Biochemist: How does the starting nanobody sit on its target, an archaeal Toprim domain-containing protein?

The target sequence is: MTKSKMSSRELERAEYFIKFIDELKIENRDNDLLILVEGKNDILALRLLGFEGPIKPIKGKRLPDLIDEILLEYSRVLILSDWDVEGERLYKKIKFLLESYGIKVEDRYRKEIKSFAKKDVKDVEGLYVYVSGLKSKTRANI

The starting nanobody is: QVQLVESGGGLVQAEGSLRLSCLVSGDDIAKSNLGWYRQAPGKQREFVARILPTGFLLYADSVRGRFTISKDNSKKTLYLQMGSLQPEDTAVYYCRLSNRRSYWGQGTQVTVSS

Modelled complex:
């Protein structure tokens, strides 16, 4: 596999995605966007990326209990379960339950991450590595 | 542009009742998440009651059966009917509207004397 030099368009795409992540961090911190992740290591990964708002793990709790907690405090939820078959099933199940109560599930961010990173990101821990790598490469070009 | 104004707080004897109102301007409340929260001195804000966009009602265990949340869409007003008040209900009560952002009122003081 040959490593290629980052083109102008690749640099622009990288900077776009970094800005997209920064905007998501603002939504999480300032605009009541709860982020659901699979486990506690994913929480740490998002904190290392600078996410300061509410994050909850899906694992370690019965799903009805998790849903009940969300219903008390949150109106907007982003579900960042793993980007594999089981993670997509989990996403669809939680989305269905939350939407049945009128909670807004923000699909755009999950879809954009998958579309942009494709096979390079399989979970939130991988997202941290991917974004850190993009930041390192864009700084090297400056 | 969205503003929430609470009213109806005050001093009341234990076992008494109060009705809080929250007038919402700058938005339609019919499809919004609406709720009441409270904060006692030196404590974290806690959930009291909520109306979800589907009309589903939620109450904290500590107020279930004593408090009733309701709304009037035409008056753009959220209500909290509080009965059987106890000193532990003493707090500043805040209304909240959530859609893409949360909007909070300035709060109204409820003081329950024994």
């Amino acid at each position: 596999m040959t490593k290629s030099k980052m083109s102008s368009r690749e640099l622009e795409r990288a900077e776009y995605f970094i800005k997209f992540i920064d905007e998501l961090k603002i939504e999480n911190r300032d605009n009541d966007l709860l982020i659901l992740v699979e486990g506690k290591n994913d929480i740490l990964a998002l904190r290392l990326l600078g996410f300061e708002g509410p994050i909850k793990p899906i694992k370690g709790k019965r799903l009805p209990d998790l849903i009940d907690e969300i219903l008390l405090e949150y109106s907007r939820v982003l579900i960042l379960s793993d980007w594999d078959v089981e993670g997509e099933r989990l996403y669809k199940k939680i989305k269905f339950l939350l939407e049945s109560y009128g909670i807004k599930v923000e699909d755009r961010y999950r879809k954009e991450i998958k579309s942009f990173a494709k096979k390079d990101v399989k979970d939130v821990e991988g997202l941290y590595v991917y974004v850190s790598g993009l930041k390192s490469k864009t700084r090297a070009n400056i | 542009q969205v503003q929430l104004v609470e009213s109806g707080g005050g001093l009341v004897q234990a076992e008494g009742s109060l009705r809080l109102s929250c007038l919402v301007s700058g938005d339609d409340i019919a499809k919004s998440n609406l709720g009441w929260y409270r904060q006692a001195p030196g404590k974290q804000r806690e959930f009291v009651a909520r109306i979800l966009p589907t009309g589903f009602l939620l109450y904290a265990d500590s107020v279930r059966g004593r408090f009733t949340i309701s709304k009037d869409n035409s008056k753009k007003t959220l209500y909290l009917q509080m009965g059987s008040l106890q000193p532990e209900d003493t707090a500043v009560y805040y209304c909240r509207l959530s859609n893409r952002r949360s909007y909070w009122g300035q709060g109204t003081q409820v003081t329950v004397s024994s």

Structural biologist: Every structure and binding outcome here comes from computation rather than experiment. Numbering runs sequentially along each chain, with no antibody scheme.

The nanobody's Phe47, Arg50 and Leu58 gather around target Leu72, near a helix end, and its framework Tyr37 hydrogen-bonds to that leucine's backbone. In CDR2, Leu52, Thr54 and Phe56 rest against target Tyr101, while Asn33 in CDR1 meets target Ser75. In CDR3, Arg96 forms salt bridges with target Asp32 and Glu73, and later residues reach target Asn31, Asp32 and Arg76. This is our first parent sequence, and a design succeeds it only by ranking higher.

Biochemist: What happens with T54R/S98H/R101N?

Structural biologist: It is predicted to be strongly deleterious. Originally, binder Thr54 hydrogen-bonds to the backbone of target Tyr101, and binder Arg101 to target Asn31. The variant cannot be placed reliably on the target, and the three replacements' effects cannot be separated here.

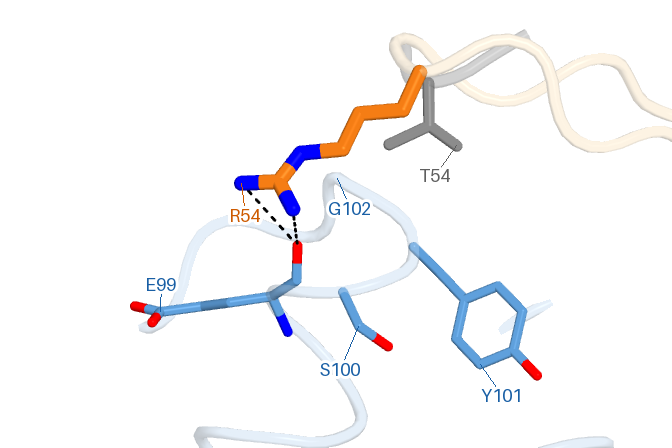
T54R is shown near target Ser100, Tyr101 and Gly102, with the old side chain gray, the new one orange and target residues blue. Here and below, any dashes link polar atoms that lie close in one sampled model; the text follows the consensus of the predictions, so the two can differ.

Biochemist: And R50Y/T54E/R100K?

Structural biologist: This too is predicted to be strongly deleterious, with no dependable binding geometry. All three original residues hydrogen-bond to the target's backbone: Arg50 at Leu71 and Tyr74, Thr54 at Tyr101, and Arg100, through a main-chain contact, at Arg76. Disturbing any of them could contribute.

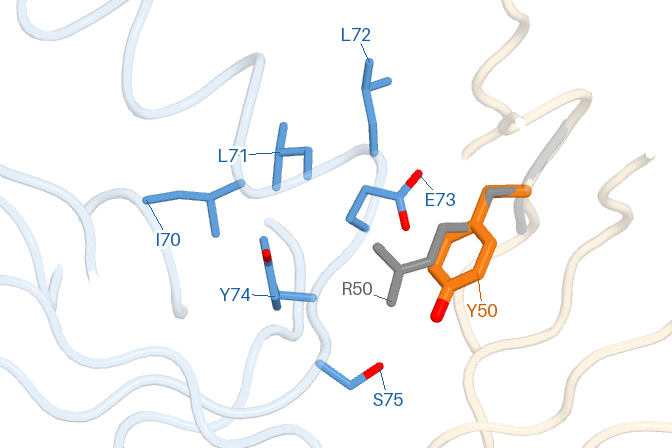
R50Y is overlaid on the parent's pose beside target Leu71, Leu72, Tyr74 and Ser75.

Biochemist: What about S98H alone, in CDR3?

Structural biologist: It is predicted to be deleterious. Serine only grazes target Asp32 and Ser75, whereas histidine lies against Tyr74 and Ser75 and hydrogen-bonds to the latter. However, binder Arg50 loses its own bond to target Ser75 and its packing against Leu72. The larger ring may displace a more valuable neighbour.

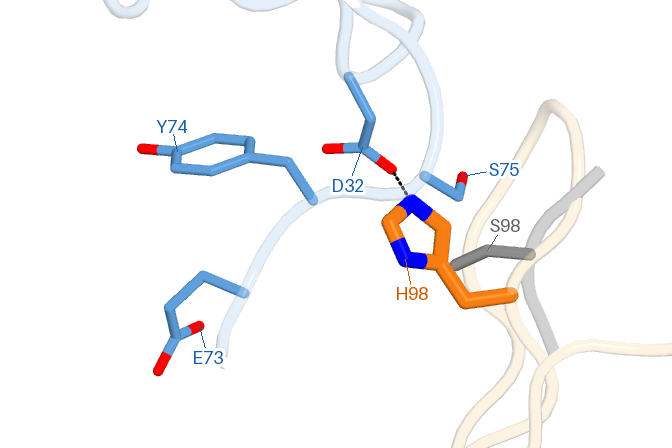
S98H is shown with target Asp32, Tyr74 and Ser75.

Biochemist: How does R50Q fare?

Structural biologist: The replacement is predicted to be strongly deleterious, leaving the nanobody's placement uncertain. This CDR2 arginine bonds to target Ser75 and the backbone of Leu71 and Tyr74 while leaning on Leu72. Glutamine probably lacks the reach and the hydrogen-bond donors to do all that.

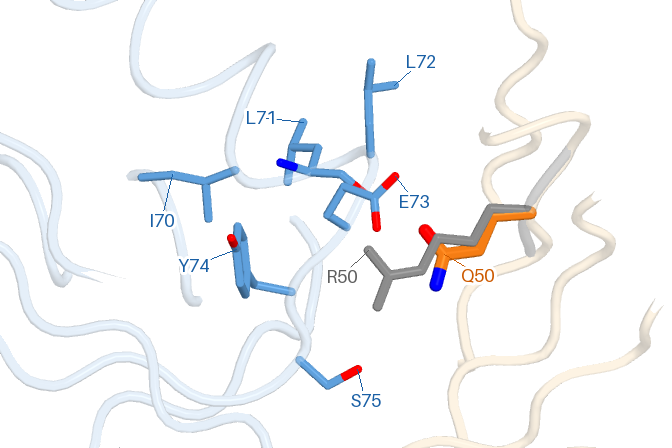
R50Q is laid onto the parent's pose near target Leu71, Leu72, Tyr74 and Ser75.

Biochemist: What does T54Y/L58W/R100D do?

Structural biologist: The combination is predicted to be strongly deleterious, and no trustworthy complex emerges. Large aromatics might crowd the places where Thr54 meets target Tyr101 and Leu58 meets target Leu71 and Leu72. Aspartate also reverses a CDR3 charge, so the cause stays unresolved.

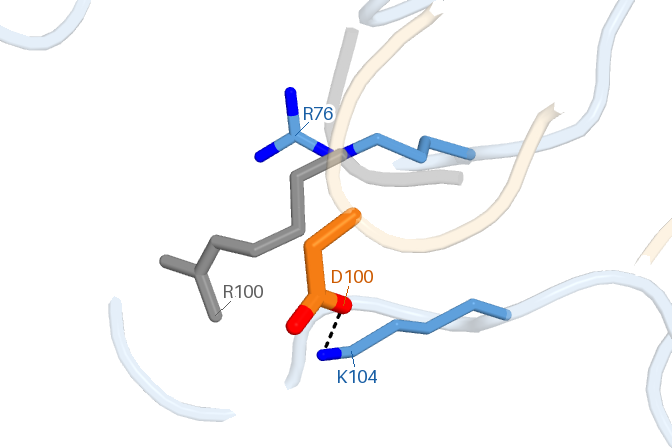
R100D is shown with target Arg76 and Lys104.

Biochemist: And R101H, in CDR3?

Structural biologist: That is predicted to be deleterious. Both arginine and histidine hydrogen-bond to target Asn31, so the contacts do not explain the difference.

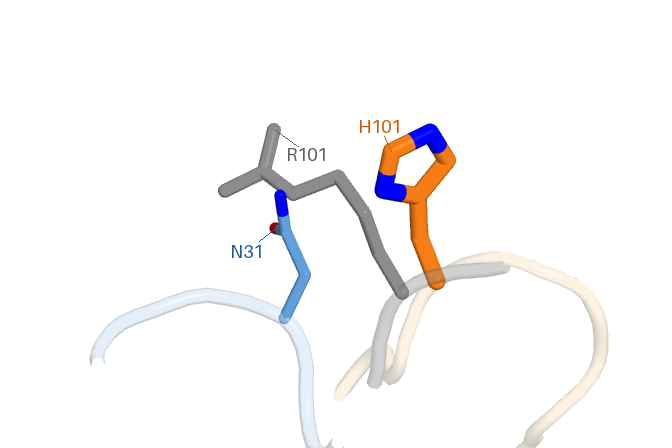
R101H is shown beside target Asn31.

Biochemist: What comes of N33H/G55D/R100Y?

Structural biologist: This design is predicted to be beneficial and becomes the parent sequence. In CDR1, His33 keeps asparagine's contacts with target Ser75, adding packing against Ile103 and a bond to the Gly102 backbone. In CDR3, Tyr100 retains the backbone bond to target Arg76, rests against Asn31 and Arg76, and hydrogen-bonds to Glu27. Rings with polar groups plausibly suit these sites by combining packing with hydrogen bonding. Binder Asp55 makes no persistent target contact, though no replacement can be credited individually.

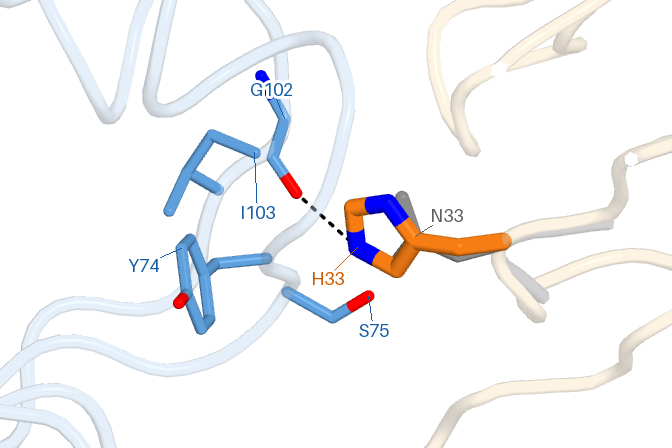
N33H is shown with target Ser75, Gly102 and Ile103.

Biochemist: What does N99G do to that sequence?

Structural biologist: It is predicted to be beneficial, so it is carried forward. Neither asparagine nor glycine makes much contact, but neighbouring binder Ser98 gains a hydrogen bond to target Ser75, while binder Pro53 loses its packing against target Gly102. Glycine's backbone freedom may let CDR3 settle more comfortably.

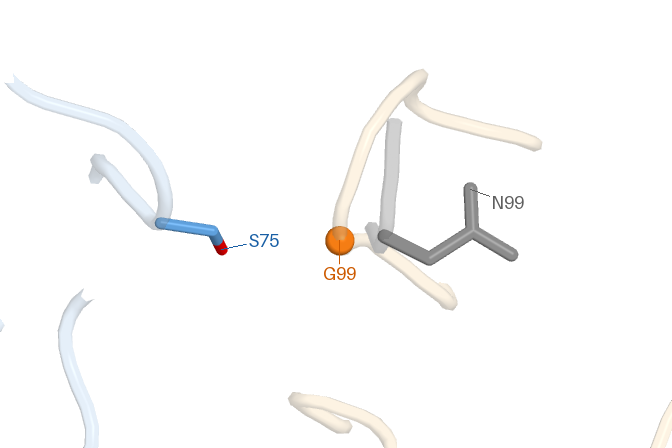
N99G is shown near target Ser75.

Biochemist: How about R96Q?

Structural biologist: Glutamine here is predicted to be strongly deleterious, with no reliable docking arrangement. Binder Arg96 pairs with target Asp32 and Glu73 and bonds to the Glu73 backbone. A shorter, uncharged amide cannot form those salt bridges, which suggests this acidic patch needs a positive partner.

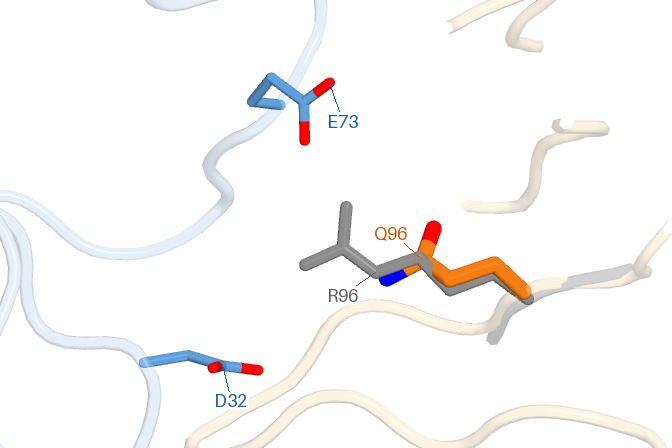
R96Q is superimposed on the parent's pose beside target Asp32 and Glu73.

Biochemist: And L52Y/Y100F/R101N?

Structural biologist: Together they are predicted to be strongly deleterious, and the new contacts cannot be determined. Phenylalanine lacks the hydroxyl that likely bonds binder Tyr100 to target Glu27 and Asn31. Yet the design also enlarges a residue against target Tyr101 and shortens one reaching target Asn31, so any of these could matter.

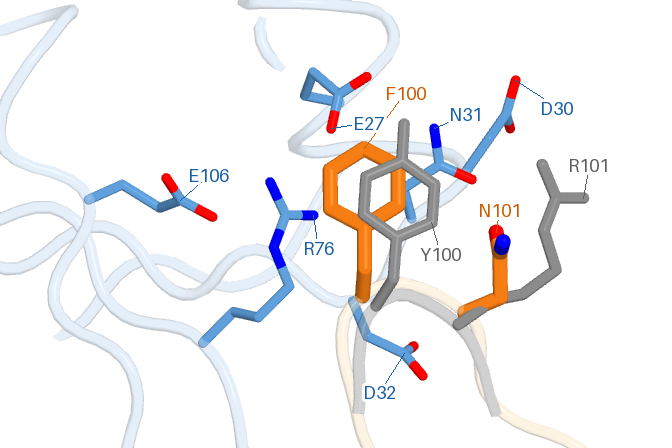
Y100F/R101N is overlaid on the parent's pose near target Glu27, Asn31 and Arg76.

Biochemist: What happens with Y100P?

Structural biologist: Proline is predicted to be strongly deleterious. Tyrosine covers target Glu27, Asn31 and Arg76 and bonds to the first two, whereas proline merely skims the area. Binder Arg50 and Ser98 also lose their bonds to target Ser75. Proline restricts the backbone and has no amide hydrogen, so it may disturb the loop as well.

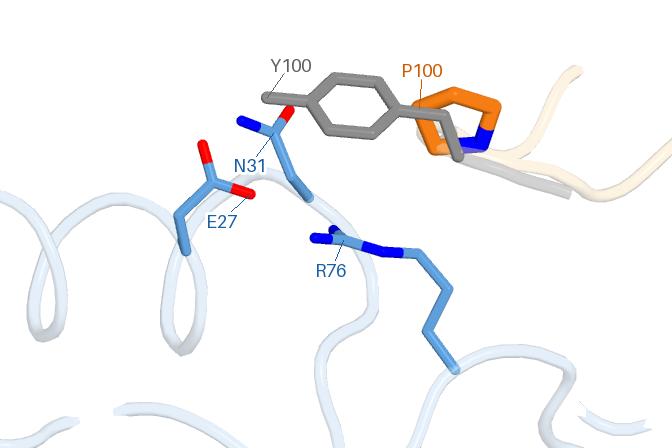
Y100P is shown with target Glu27, Asn31 and Arg76.

Biochemist: And Y100S at the same position?

Structural biologist: It is predicted to be deleterious. Serine makes a backbone bond to target Arg76 but gives up tyrosine's packing and its bonds to Glu27 and Asn31. Binder Ser98 and Arg101 lose hydrogen bonds too, although Pro53 regains target Gly102. The milder penalty than with proline suggests that both backbone and side chain contribute.

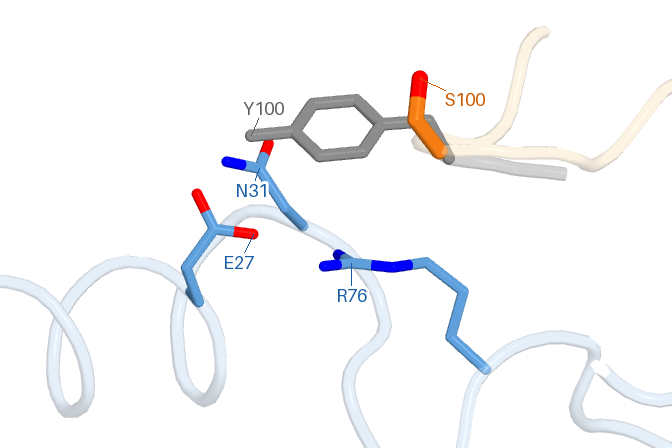
Y100S is shown with target Glu27, Asn31 and Arg76.

Biochemist: Back in CDR2, what does P53V do?

Structural biologist: Valine is predicted to be beneficial and joins the parent sequence. Proline by now only brushes target Tyr101 and Gly102, whereas valine sits against Gly102. A small branched side chain may fit well over glycine's exposed backbone, apparently outweighing the contact lost between binder His33 and target Ile103.

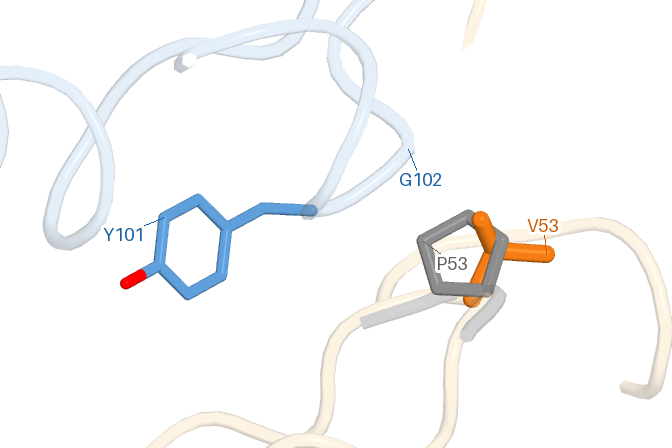
P53V is shown beside target Tyr101 and Gly102.

Biochemist: What about R96L/S98N/R101T?

Structural biologist: This design is predicted to be strongly deleterious and yields no convincing complex. Leucine cannot keep the salt bridges to target Asp32 and Glu73, echoing R96Q. The other replacements also put bonds to target Ser75 and Asn31 at risk.

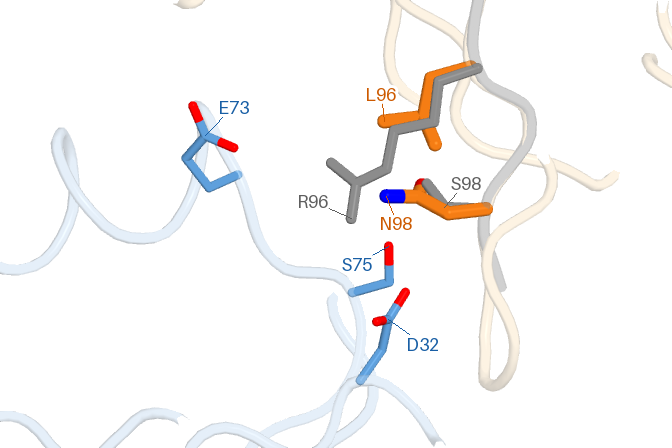
R96L/S98N is laid onto the parent's pose near target Asp32, Glu73 and Ser75.

Biochemist: How does L52I/T54V/L58N compare?

Structural biologist: The trio is predicted to be strongly deleterious, with the binding orientation unresolved. Isoleucine changes the shape presented to target Tyr101, valine removes a hydroxyl able to bond to that residue's backbone, and asparagine puts a polar group by target Leu71 and Leu72. Their separate costs are unknown.

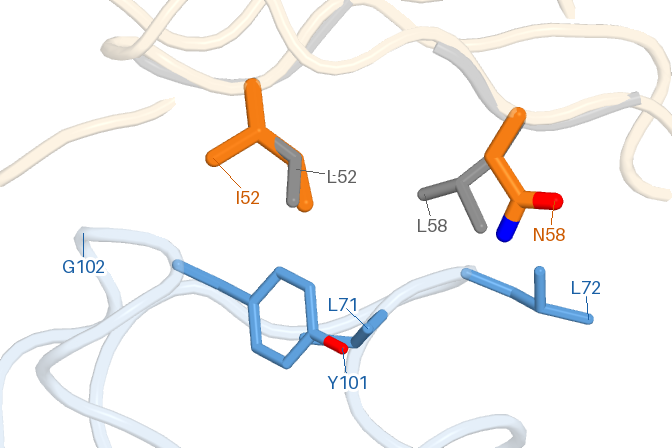
L52I/L58N is overlaid on the parent's pose with target Leu71, Leu72 and Tyr101.

Biochemist: And L52A by itself?

Structural biologist: Alanine is predicted to be strongly deleterious, and the model no longer places the nanobody with confidence. Leucine presses against target Tyr101, and a lone methyl group probably leaves a gap in that hydrophobic contact.

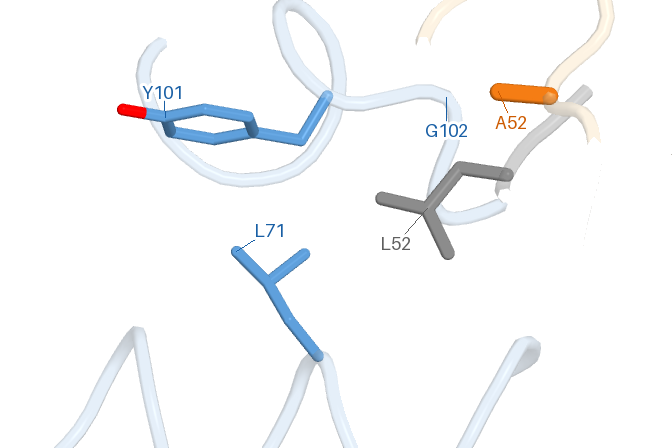
L52A is shown with target Leu71, Tyr101 and Gly102.

Biochemist: What does L58V do?

Structural biologist: It is predicted to be roughly neutral, and the parent sequence keeps leucine. Leucine lies against target Leu71 and Leu72, which the shorter valine scarcely reaches. Close packing at this CDR2 position therefore seems dispensable, at least with a hydrophobic substitute.

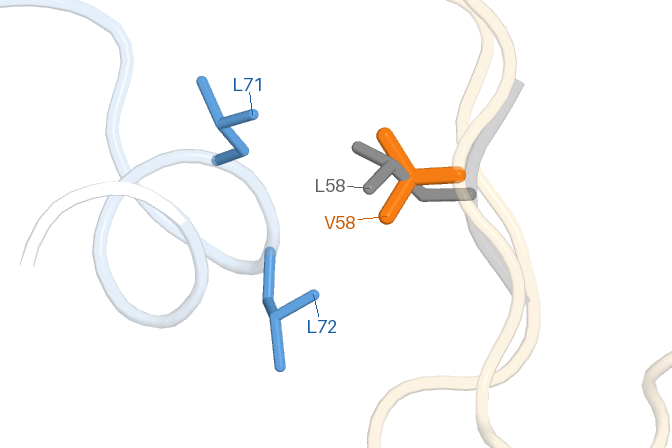
L58V is shown beside target Leu71 and Leu72.

Biochemist: And T54E/G99S/S102N?

Structural biologist: That combination is predicted to be strongly deleterious, without a credible bound arrangement. It replaces the threonine bonded to target Tyr101, the flexible CDR3 glycine, and the serine bonded to target Asp32. Every design altering binder Thr54 fares poorly, but none alters it alone.

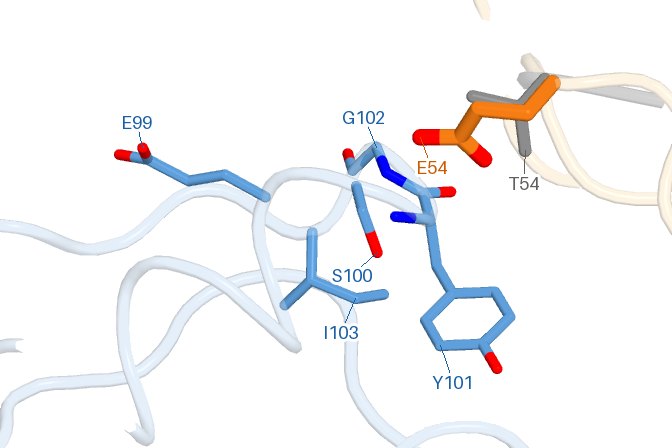
T54E is superimposed on the parent's pose near target Glu99, Tyr101 and Gly102.

Biochemist: Which design is best overall, and what does this target want from a binder?

Structural biologist: The best carries N33H/P53V/G55D/N99G/R100Y. Together these replacements are predicted to be strongly beneficial relative to the start, with a confidently modelled interface.

Its sequence is: QVQLVESGGGLVQAEGSLRLSCLVSGDDIAKSHLGWYRQAPGKQREFVARILVTDFLLYADSVRGRFTISKDNSKKTLYLQMGSLQPEDTAVYYCRLSGYRSYWGQGTQVTVSS

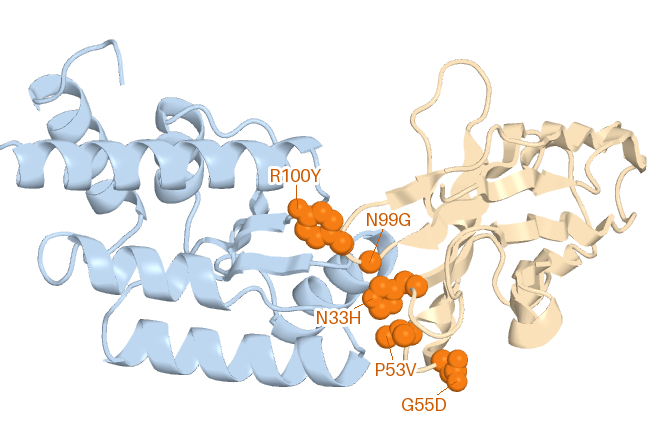
The final complex shows the target in pale blue and the binder in pale orange, with side chains that differ from the start as orange spheres.

Structural biologist: The predictions favor two arginines on the binder: Arg50 to hydrogen-bond around target Leu71 to Ser75, and Arg96 to pair with target Asp32 and Glu73. They also favor hydrophobic Leu52 against target Tyr101, and the ring and hydroxyl of binder Tyr100 at target Glu27, Asn31 and Arg76. Single replacements support each of these positions.

Around them, the preferred binder has compact Val53 over target Gly102, flexible Gly99, small Ser98, and arginine rather than histidine at 101. Its His33, Thr54 and Ser102 supply modelled hydrogen bonds, though their individual worth is untested, and position 58 tolerates valine.

The predictions argue against neutralizing the binder's Arg50 or Arg96, trimming Leu52, adding a ring at 98, or exchanging Tyr100 for serine or, especially, proline.